# Antibody Fv substitutions against a periplasmic heavy metal sensor

The target is a periplasmic heavy metal sensor from Chitinophagaceae.

Target sequence: MKKIFYILLFTFSLSSVSFAQEDDDPGGKLRDKMIEFIQDRLGLSKAEAQKFQPVFLDYLKDMRNTKQQFKGDKLILQQKIVDLRIRYRDQFKPIIGEKRSNAVFQHERDFVEKAIQERNDRLQNRQQEGRANKKTGLLQ

Starting Fv, numbered sequentially along each chain: VH: QVQLQESGPGLVKPSQTLSLTCSFSGFSRSSSSYGLGWIRQPSGKGLEWLAYITETGREHYNPSLKSRLTISKDTSKNQVSLKITSVTAADTAVYFCARSGILGWIYWGQGTLVTVSS VL: DIQMTQSTSSLSASVGDRVTITCRASQRQNSLVAWYQQKPGKAVKLLIYNSDLLESGVPSRFSGSGSGTDYTLTISSLQQEDFATYFCQQDSSHTFTFGQGTKLEIK

Predicted structure:
Amino acid sequence: MKKIFYILLFTFSLSSVSFAQEDDDPGGKLRDKMIEFIQDRLGLSKAEAQKFQPVFLDYLKDMRNTKQQFKGDKLILQQKIVDLRIRYRDQFKPIIGEKRSNAVFQHERDFVEKAIQERNDRLQNRQQEGRANKKTGLLQ
Amino acid sequence: QVQLQESGPGLVKPSQTLSLTCSFSGFSRSSSSYGLGWIRQPSGKGLEWLAYITETGREHYNPSLKSRLTISKDTSKNQVSLKITSVTAADTAVYFCARSGILGWIYWGQGTLVTVSS
Amino acid sequence: DIQMTQSTSSLSASVGDRVTITCRASQRQNSLVAWYQQKPGKAVKLLIYNSDLLESGVPSRFSGSGSGTDYTLTISSLQQEDFATYFCQQDSSHTFTFGQGTKLEIK
């Protein structure tokens, strides 16, 4: 249950931090990290990566808009997400080939899981630090 | 608990190859790191990133030093190695191994001093 | 190729002061700037990641801010143990660039 809750919170948080920049920058460096991770896992050449990146950015924008539009209906949202991913898989194929196109979204999930794990590790460390400080009477 | 331990020769003569090894342990079964890298610091100076190797084994180098650097990984021994060819006195520094997460260099070794001297 | 510039190489302050250290990127960043503390004879310590998030074990008197090209590290009430050298850092396509450092000294 906590892992599912963290996945949902991180996905929302990732959308808030990476894709919905406040006023000055519409993209986030975490988004750039995700793209680099996927490109590395797929073994893309420089030429392939240059063509892949703008298409993947469009995918992320459409994903954000889809989540906002259908946030009130979980089942319909999941259906729309699948439809969206199928459409973009077809757009990746002429750039990176069929095999690697089929793996894009697994690498997206892998990145999200790694980011959630890193954040959870940091949250757990701060909670344990707080308990240790209370034991020593140093917590203010 | 993550541990990183640098091992190096201490003293290297000019024009020789400097070899460094980083032994790492304590990573969880689902590591959150992107990989391991090397950063150096000449005495009284700043930090200079040298090289980075990803979990998949892709190598990345500081462009200003790339022709002299080789990074490699031995996953069976939990080791990452760096070689620097044709060393000069300018390569005298403390060399750090560090683990990269998604957001910054999270864990650093204590560093190992390498002196390049005749 | 992104460069990180810390315009102040050395800064003198007294215990209890509010101290601000600045870092400027040569190109806009997406807030994934990190700050590190280095004391003589000690391992380098990550303080701040993602421009404003506090790493575990770092006192709450440390904070980070900034976006675009301008980033700051602030120590709200300087303590004796905070005298150290501070580096900002960012990455670009698996390359990592540090600022040249700001040494914080006792006045």

All structures here are models, and every effect on binding is predicted from them rather than measured.

## 1. VH T54S and VL L32Y

VH T54S in CDR-H2 and VL L32Y in CDR-L1 together come out behind the starting design in the prediction. Originally, VH Thr54 rests against target Asp40 and VL Leu32 against target Lys29. Serine removes a methyl group, while tyrosine adds a bulky ring. The variant cannot be placed reliably on the target, so contacts cannot explain the result, and neither substitution can be blamed alone. Both are dropped.

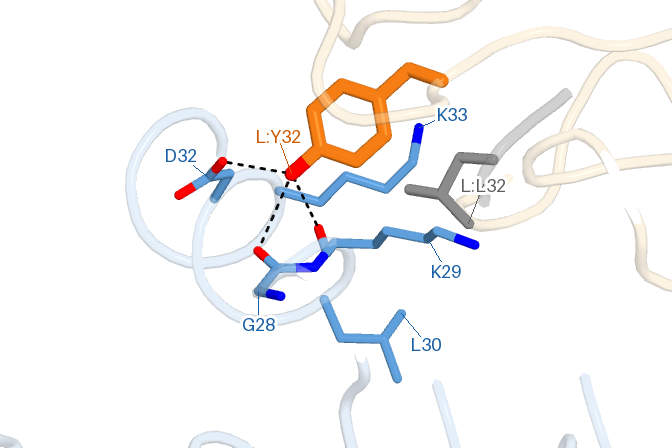
VL L32Y is shown with the old side chain in gray, the new one in orange, and target residues, including Lys29 and Leu30, in blue. Dashes in these pictures mark polar contacts in a single prediction; the text counts only contacts that most of the models share.

## 2. VL H94L

With VL H94L in CDR-L3, the design comes out far ahead in the prediction and becomes the best design so far. Both side chains lie against target Glu36, but the Fv shifts position. Glu36 gains a salt bridge from VH Arg58, plus a hydrogen bond and close contact from VH His60. Meanwhile, VH Tyr34 leaves target Phe37, and VH Glu55 loses its salt bridge to target Lys114. Leucine may suit the nonpolar stem of the glutamate while letting VH reach its charged tip.

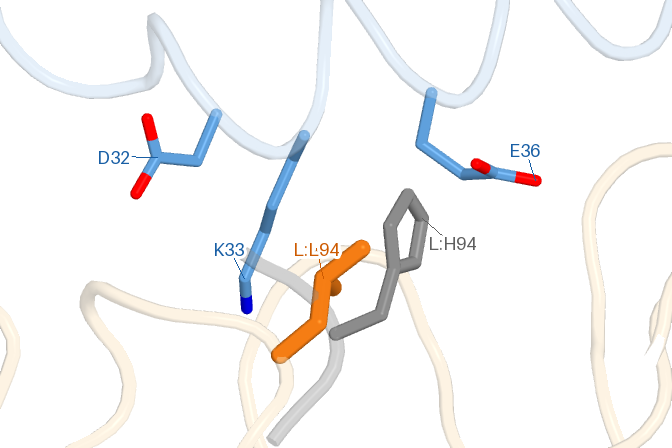
VL H94L appears beside target Asp32, Lys33 and Glu36, with the old binder laid onto the new pose.

## 3. VH G101N

VH G101N in CDR-H3 comes out about level with the best design so far and is not kept. Glycine only grazes target Glu118, and asparagine merely brushes that residue and target Lys33. Neighboring VH Ile102 loses its packing against Glu118. The added amide appears to find no useful partner.

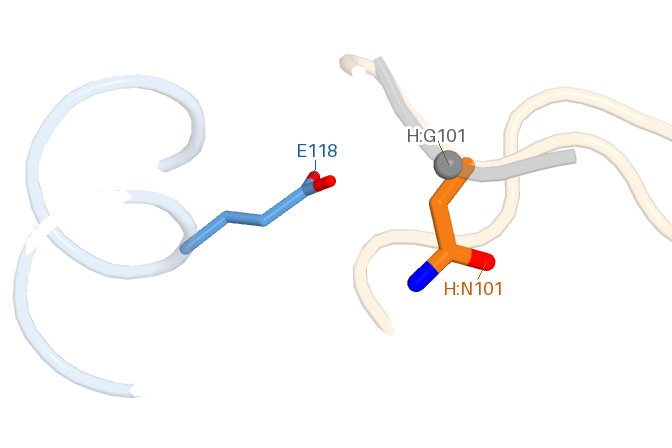
VH G101N is shown with target Glu118.

## 4. VL D91G

The prediction puts VL D91G, in CDR-L3, far behind, so aspartate stays. VL Asp91 holds target Lys33 through a salt bridge and a backbone hydrogen bond, whereas glycine hardly reaches it. The Fv shifts, bringing VH Leu103 and Trp105 against target Glu118 but costing VH Leu103 and Ile106 contacts with target Arg122. The new packing apparently cannot make up for a well-placed charge pair.

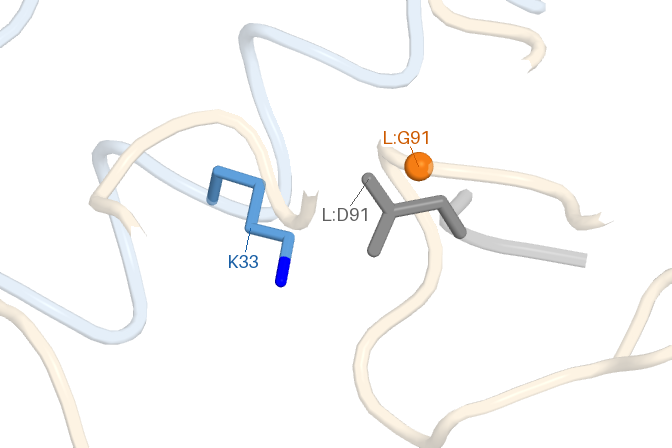
VL D91G is shown with target Lys33.

## 5. VH S33L

VH S33L in CDR-H1 leaves the prediction essentially unchanged and is not carried forward. Serine skims target Phe37, while leucine settles against both Phe37 and target Phe111, a natural match of nonpolar groups. However, VH Ile102 loses contact with target Lys114, and VH Leu103 loses a backbone hydrogen bond to target Glu118. The gain in one loop may be cancelled by losses in another.

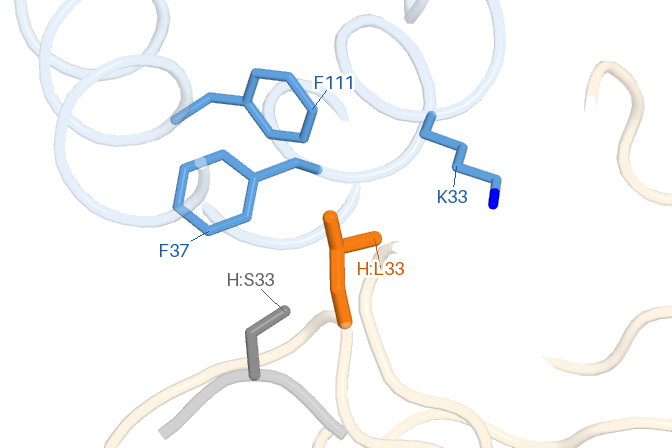
VH S33L appears with target Lys33, Phe37 and Phe111, with the old binder superimposed on the new pose.

## 6. VL Y49S and VL S92R

Combining VL Y49S in the framework with VL S92R in CDR-L3 gives a near tie in the prediction, and neither is kept. Serine replaces the tyrosine's packing against target Arg122 with a hydrogen bond, while VL position 92 stays at the fringe of target Asp32.

Elsewhere, VL Leu53 gains contact with target Arg119 and Leu123. Against that, VH Ile106 leaves Arg122, and backbone hydrogen bonds to target Arg126 and Glu129 disappear. These trades may balance, though the two substitutions' effects cannot be separated.

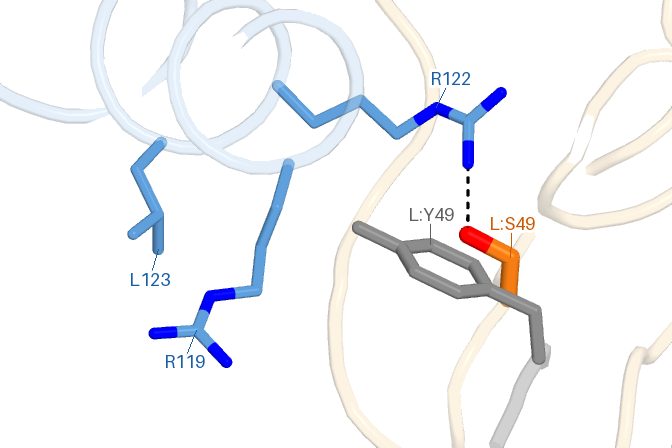
VL Y49S is shown among target Arg119, Arg122 and Leu123.

## 7. VL L32F

On its own, VL L32F comes out behind in the prediction, so leucine remains. Both side chains lie against target Lys29 and Leu30, and the contacts therefore do not explain the difference. One possibility is that a rigid aromatic ring fits here less comfortably than a smaller, branched chain.

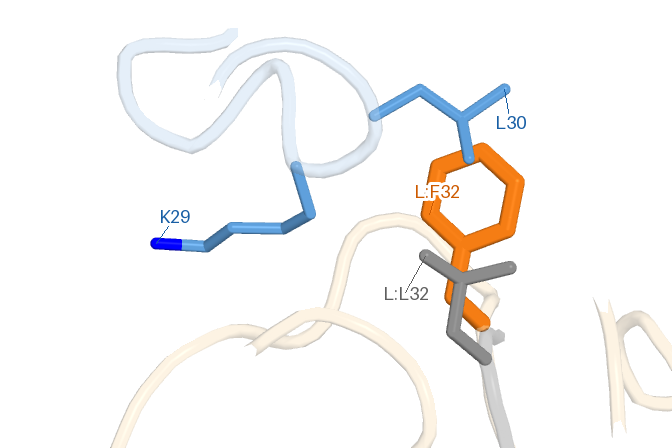
VL L32F is shown next to target Lys29 and Leu30.

## 8. VH L103F and VL N30E

VH L103F in CDR-H3 and VL N30E in CDR-L1 come out ahead in the prediction, and both join VL H94L in the best design so far. Phenylalanine retains leucine's backbone hydrogen bonds to target Glu118 and Arg122, and adds packing against target Leu30, Ala115 and Glu118. VL Glu30 lies against target Lys29 as asparagine did, now with a complementary charge. VL Leu94 also gains contact with target Asp32 and Lys33.

The ring may fill spare room between target helices, and the acid may benefit from the nearby lysine, but neither substitution is tested alone.

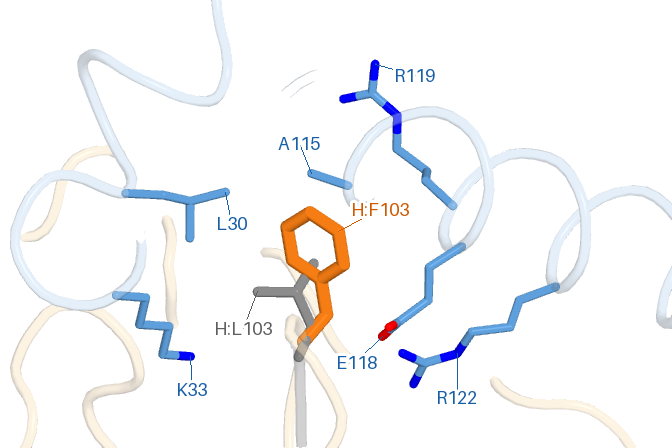
VH L103F is shown with target residues including Leu30, Ala115, Glu118 and Arg122.

## 9. VL L54E

VL L54E in CDR-L2 comes out neither ahead nor behind, and leucine is retained. Leucine leans on target Arg126, whereas glutamate makes only glancing contact and forms no salt bridge. Opposite charges need not pair just because they are close, and this side chain seems to contribute little.

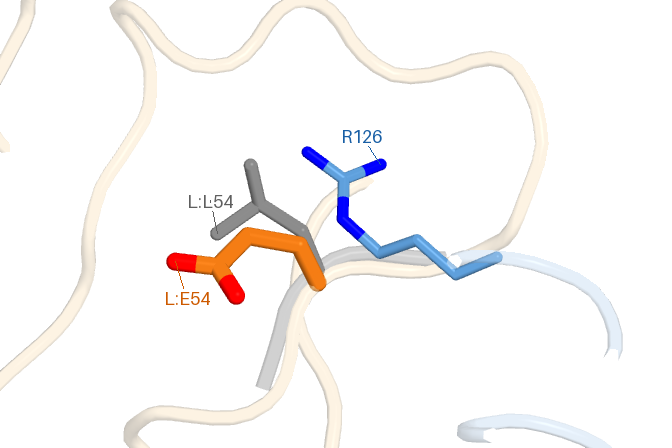
VL L54E is shown with target Arg126.

## 10. VH G35R

VH G35R in CDR-H1 moves the design ahead in the prediction and is carried forward. Glycine has no consistent contact with the target, but arginine reaches target Glu36 and forms a salt bridge. The partners of Glu36 change: VH Arg58 loses its salt bridge and VH His60 its hydrogen bond, while VH Tyr52 now rests against it and hydrogen-bonds to it. VH Glu55 also gains a salt bridge to target Arg41. The benefit probably comes from this reorganized polar network as a whole.

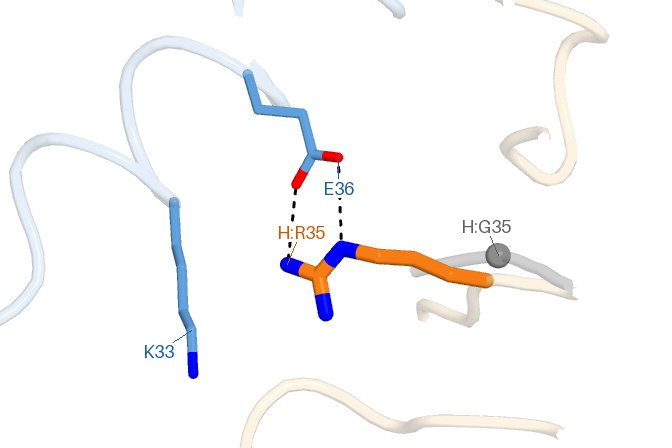
VH G35R is shown with target Lys33 and Glu36.

## 11. VL L94Q

VL L94Q falls behind the best design so far in the prediction and is dropped. Leucine sits snugly against target Asp32 and Glu36, while glutamine only brushes them. VH Lys66 also ends up near target Lys46, a potentially repulsive pairing. Since both histidine and glutamine trail leucine, this position seems to favor nonpolar packing despite its acidic neighbors.

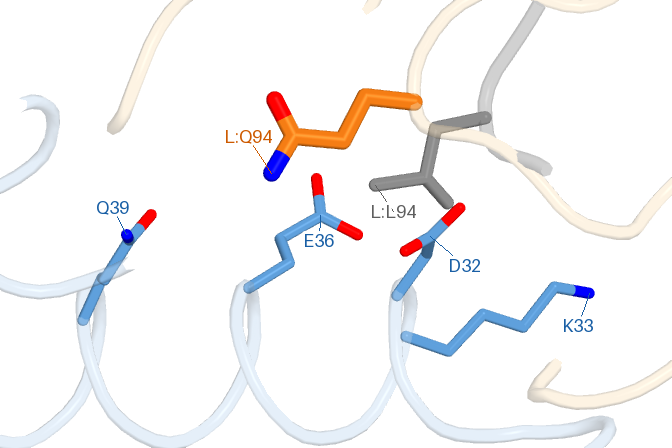
VL L94Q is shown with target Asp32, Lys33, Glu36 and Gln39.

## 12. VH R35N and VL L32Y

Together, VH R35N and VL L32Y come out behind in the prediction, and neither is kept. The shorter, neutral asparagine loses the salt bridge to target Glu36, which turns from VH Tyr52 back to VH Arg58 and His60. VH Arg58 gives up its salt bridge to target Asp40. Tyrosine keeps leucine's contact with target Leu30 but not with target Lys29. Either change could contribute, in keeping with trials 7 and 10.

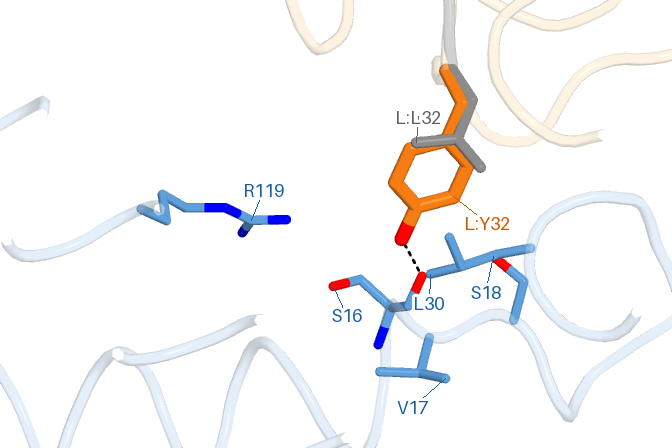
VL L32Y appears with target Ser16, Val17, Ser18, Leu30 and Arg119, with the old binder laid onto the new pose.

## 13. VL Y49E

The prediction places VL Y49E behind, so tyrosine stays. Glutamate preserves contact with target Arg122 and forms salt bridges to both it and target Arg119. Yet VH Ile106 loses Arg122, VL Leu32 loses target Leu30, and VL Glu55 loses its backbone hydrogen bond to target Arg126. These losses, perhaps with the cost of stripping water from the charges, may outweigh the new pairs.

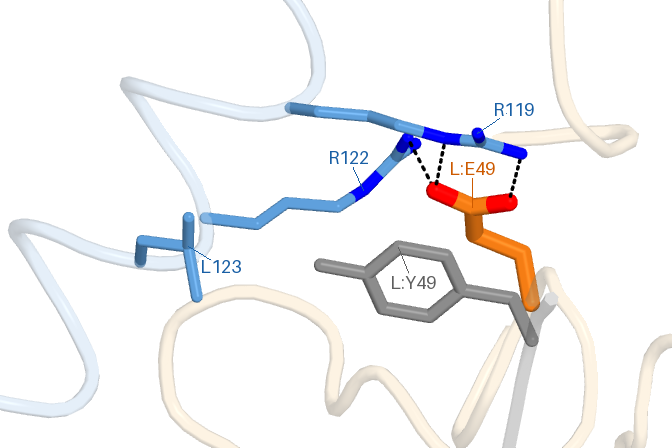
VL Y49E is shown with target Arg119, Arg122 and Leu123.

## 14. VL Y49R

VL Y49R comes out far behind in the prediction and is discarded. Arginine forms a salt bridge with target Glu118, but puts positive charge beside target Arg122, where tyrosine offers a neutral surface. The Fv shifts, VH Phe103 and Ile106 lose contacts with Arg122, and VL Leu32 parts from target Leu30. Repulsion plausibly explains why arginine fares worse here than glutamate or serine.

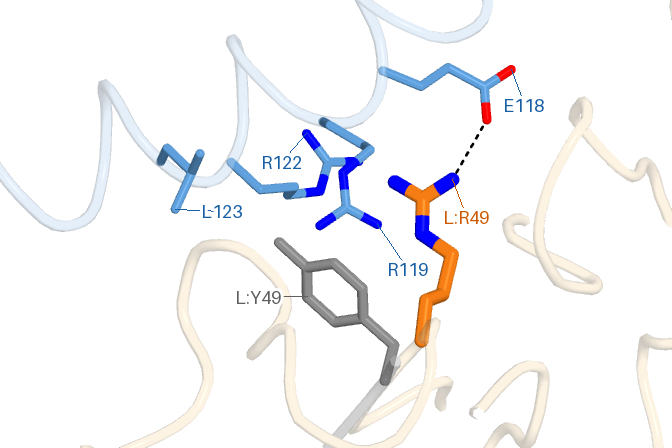
VL Y49R is shown with target Glu118, Arg119, Arg122 and Leu123.

## 15. VL D91E

With VL D91E, the design lands far behind in the prediction, and aspartate is retained. Glutamate still forms a salt bridge with target Lys33 and lies against it, but the backbone hydrogen bond is gone. Glycine loses that bond too, which suggests that charge alone is insufficient. One extra methylene group may be enough to spoil the geometry.

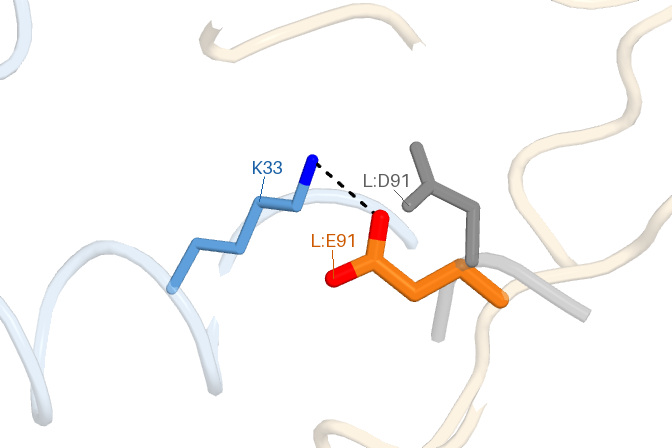
VL D91E is shown beside target Lys33.

## The overall best design

The best design is the one from trial 10, carrying VH G35R, VH L103F, VL N30E and VL H94L. It comes out far ahead of the start in the prediction, and its interface is modelled with confidence.

Final sequence: VH: QVQLQESGPGLVKPSQTLSLTCSFSGFSRSSSSYRLGWIRQPSGKGLEWLAYITETGREHYNPSLKSRLTISKDTSKNQVSLKITSVTAADTAVYFCARSGIFGWIYWGQGTLVTVSS VL: DIQMTQSTSSLSASVGDRVTITCRASQRQESLVAWYQQKPGKAVKLLIYNSDLLESGVPSRFSGSGSGTDYTLTISSLQQEDFATYFCQQDSSLTFTFGQGTKLEIK

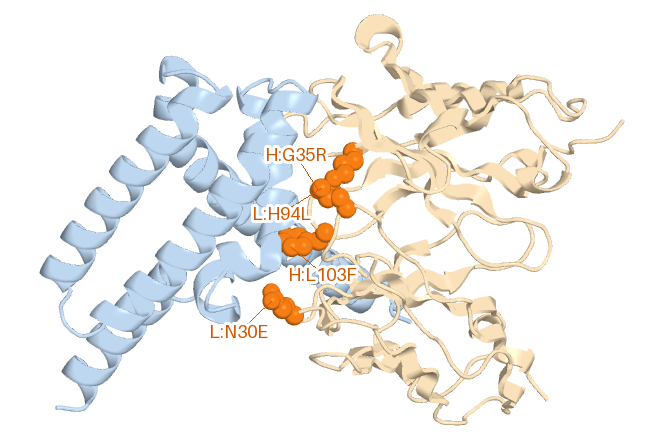
The whole final complex shows the target in pale blue and the binder in pale orange, with side chains that differ from the start as orange spheres.

## What this target wants from a binder

Along the target helix bearing Lys33 and Glu36, the predictions favor aspartate at VL 91 to hold Lys33, leucine at VL 94 against target Asp32 and Glu36, and arginine at VH 35 to pair with Glu36. CDR-H2 extends this network, with VH Tyr52 on Glu36, VH Thr54 and Arg58 on target Asp40, and VH Glu55 on target Arg41.

Along the target helix bearing Ala115, Glu118 and Arg122, the favored design combines nonpolar packing with backbone hydrogen bonds through VH Ile102 and Phe103, although the evidence for Phe103 is shared with VL Glu30. Arg122 is met by uncharged VH Ile106 and VL Tyr49, with VL Glu55 supplying the opposite charge.

The predictions argue against removing or lengthening the acid at VL 91, polar residues at VL 94, aromatic rings at VL 32, and either charge at VL 49, especially a positive one. They favor a new contact chiefly when the surrounding interface loses little in making room for it.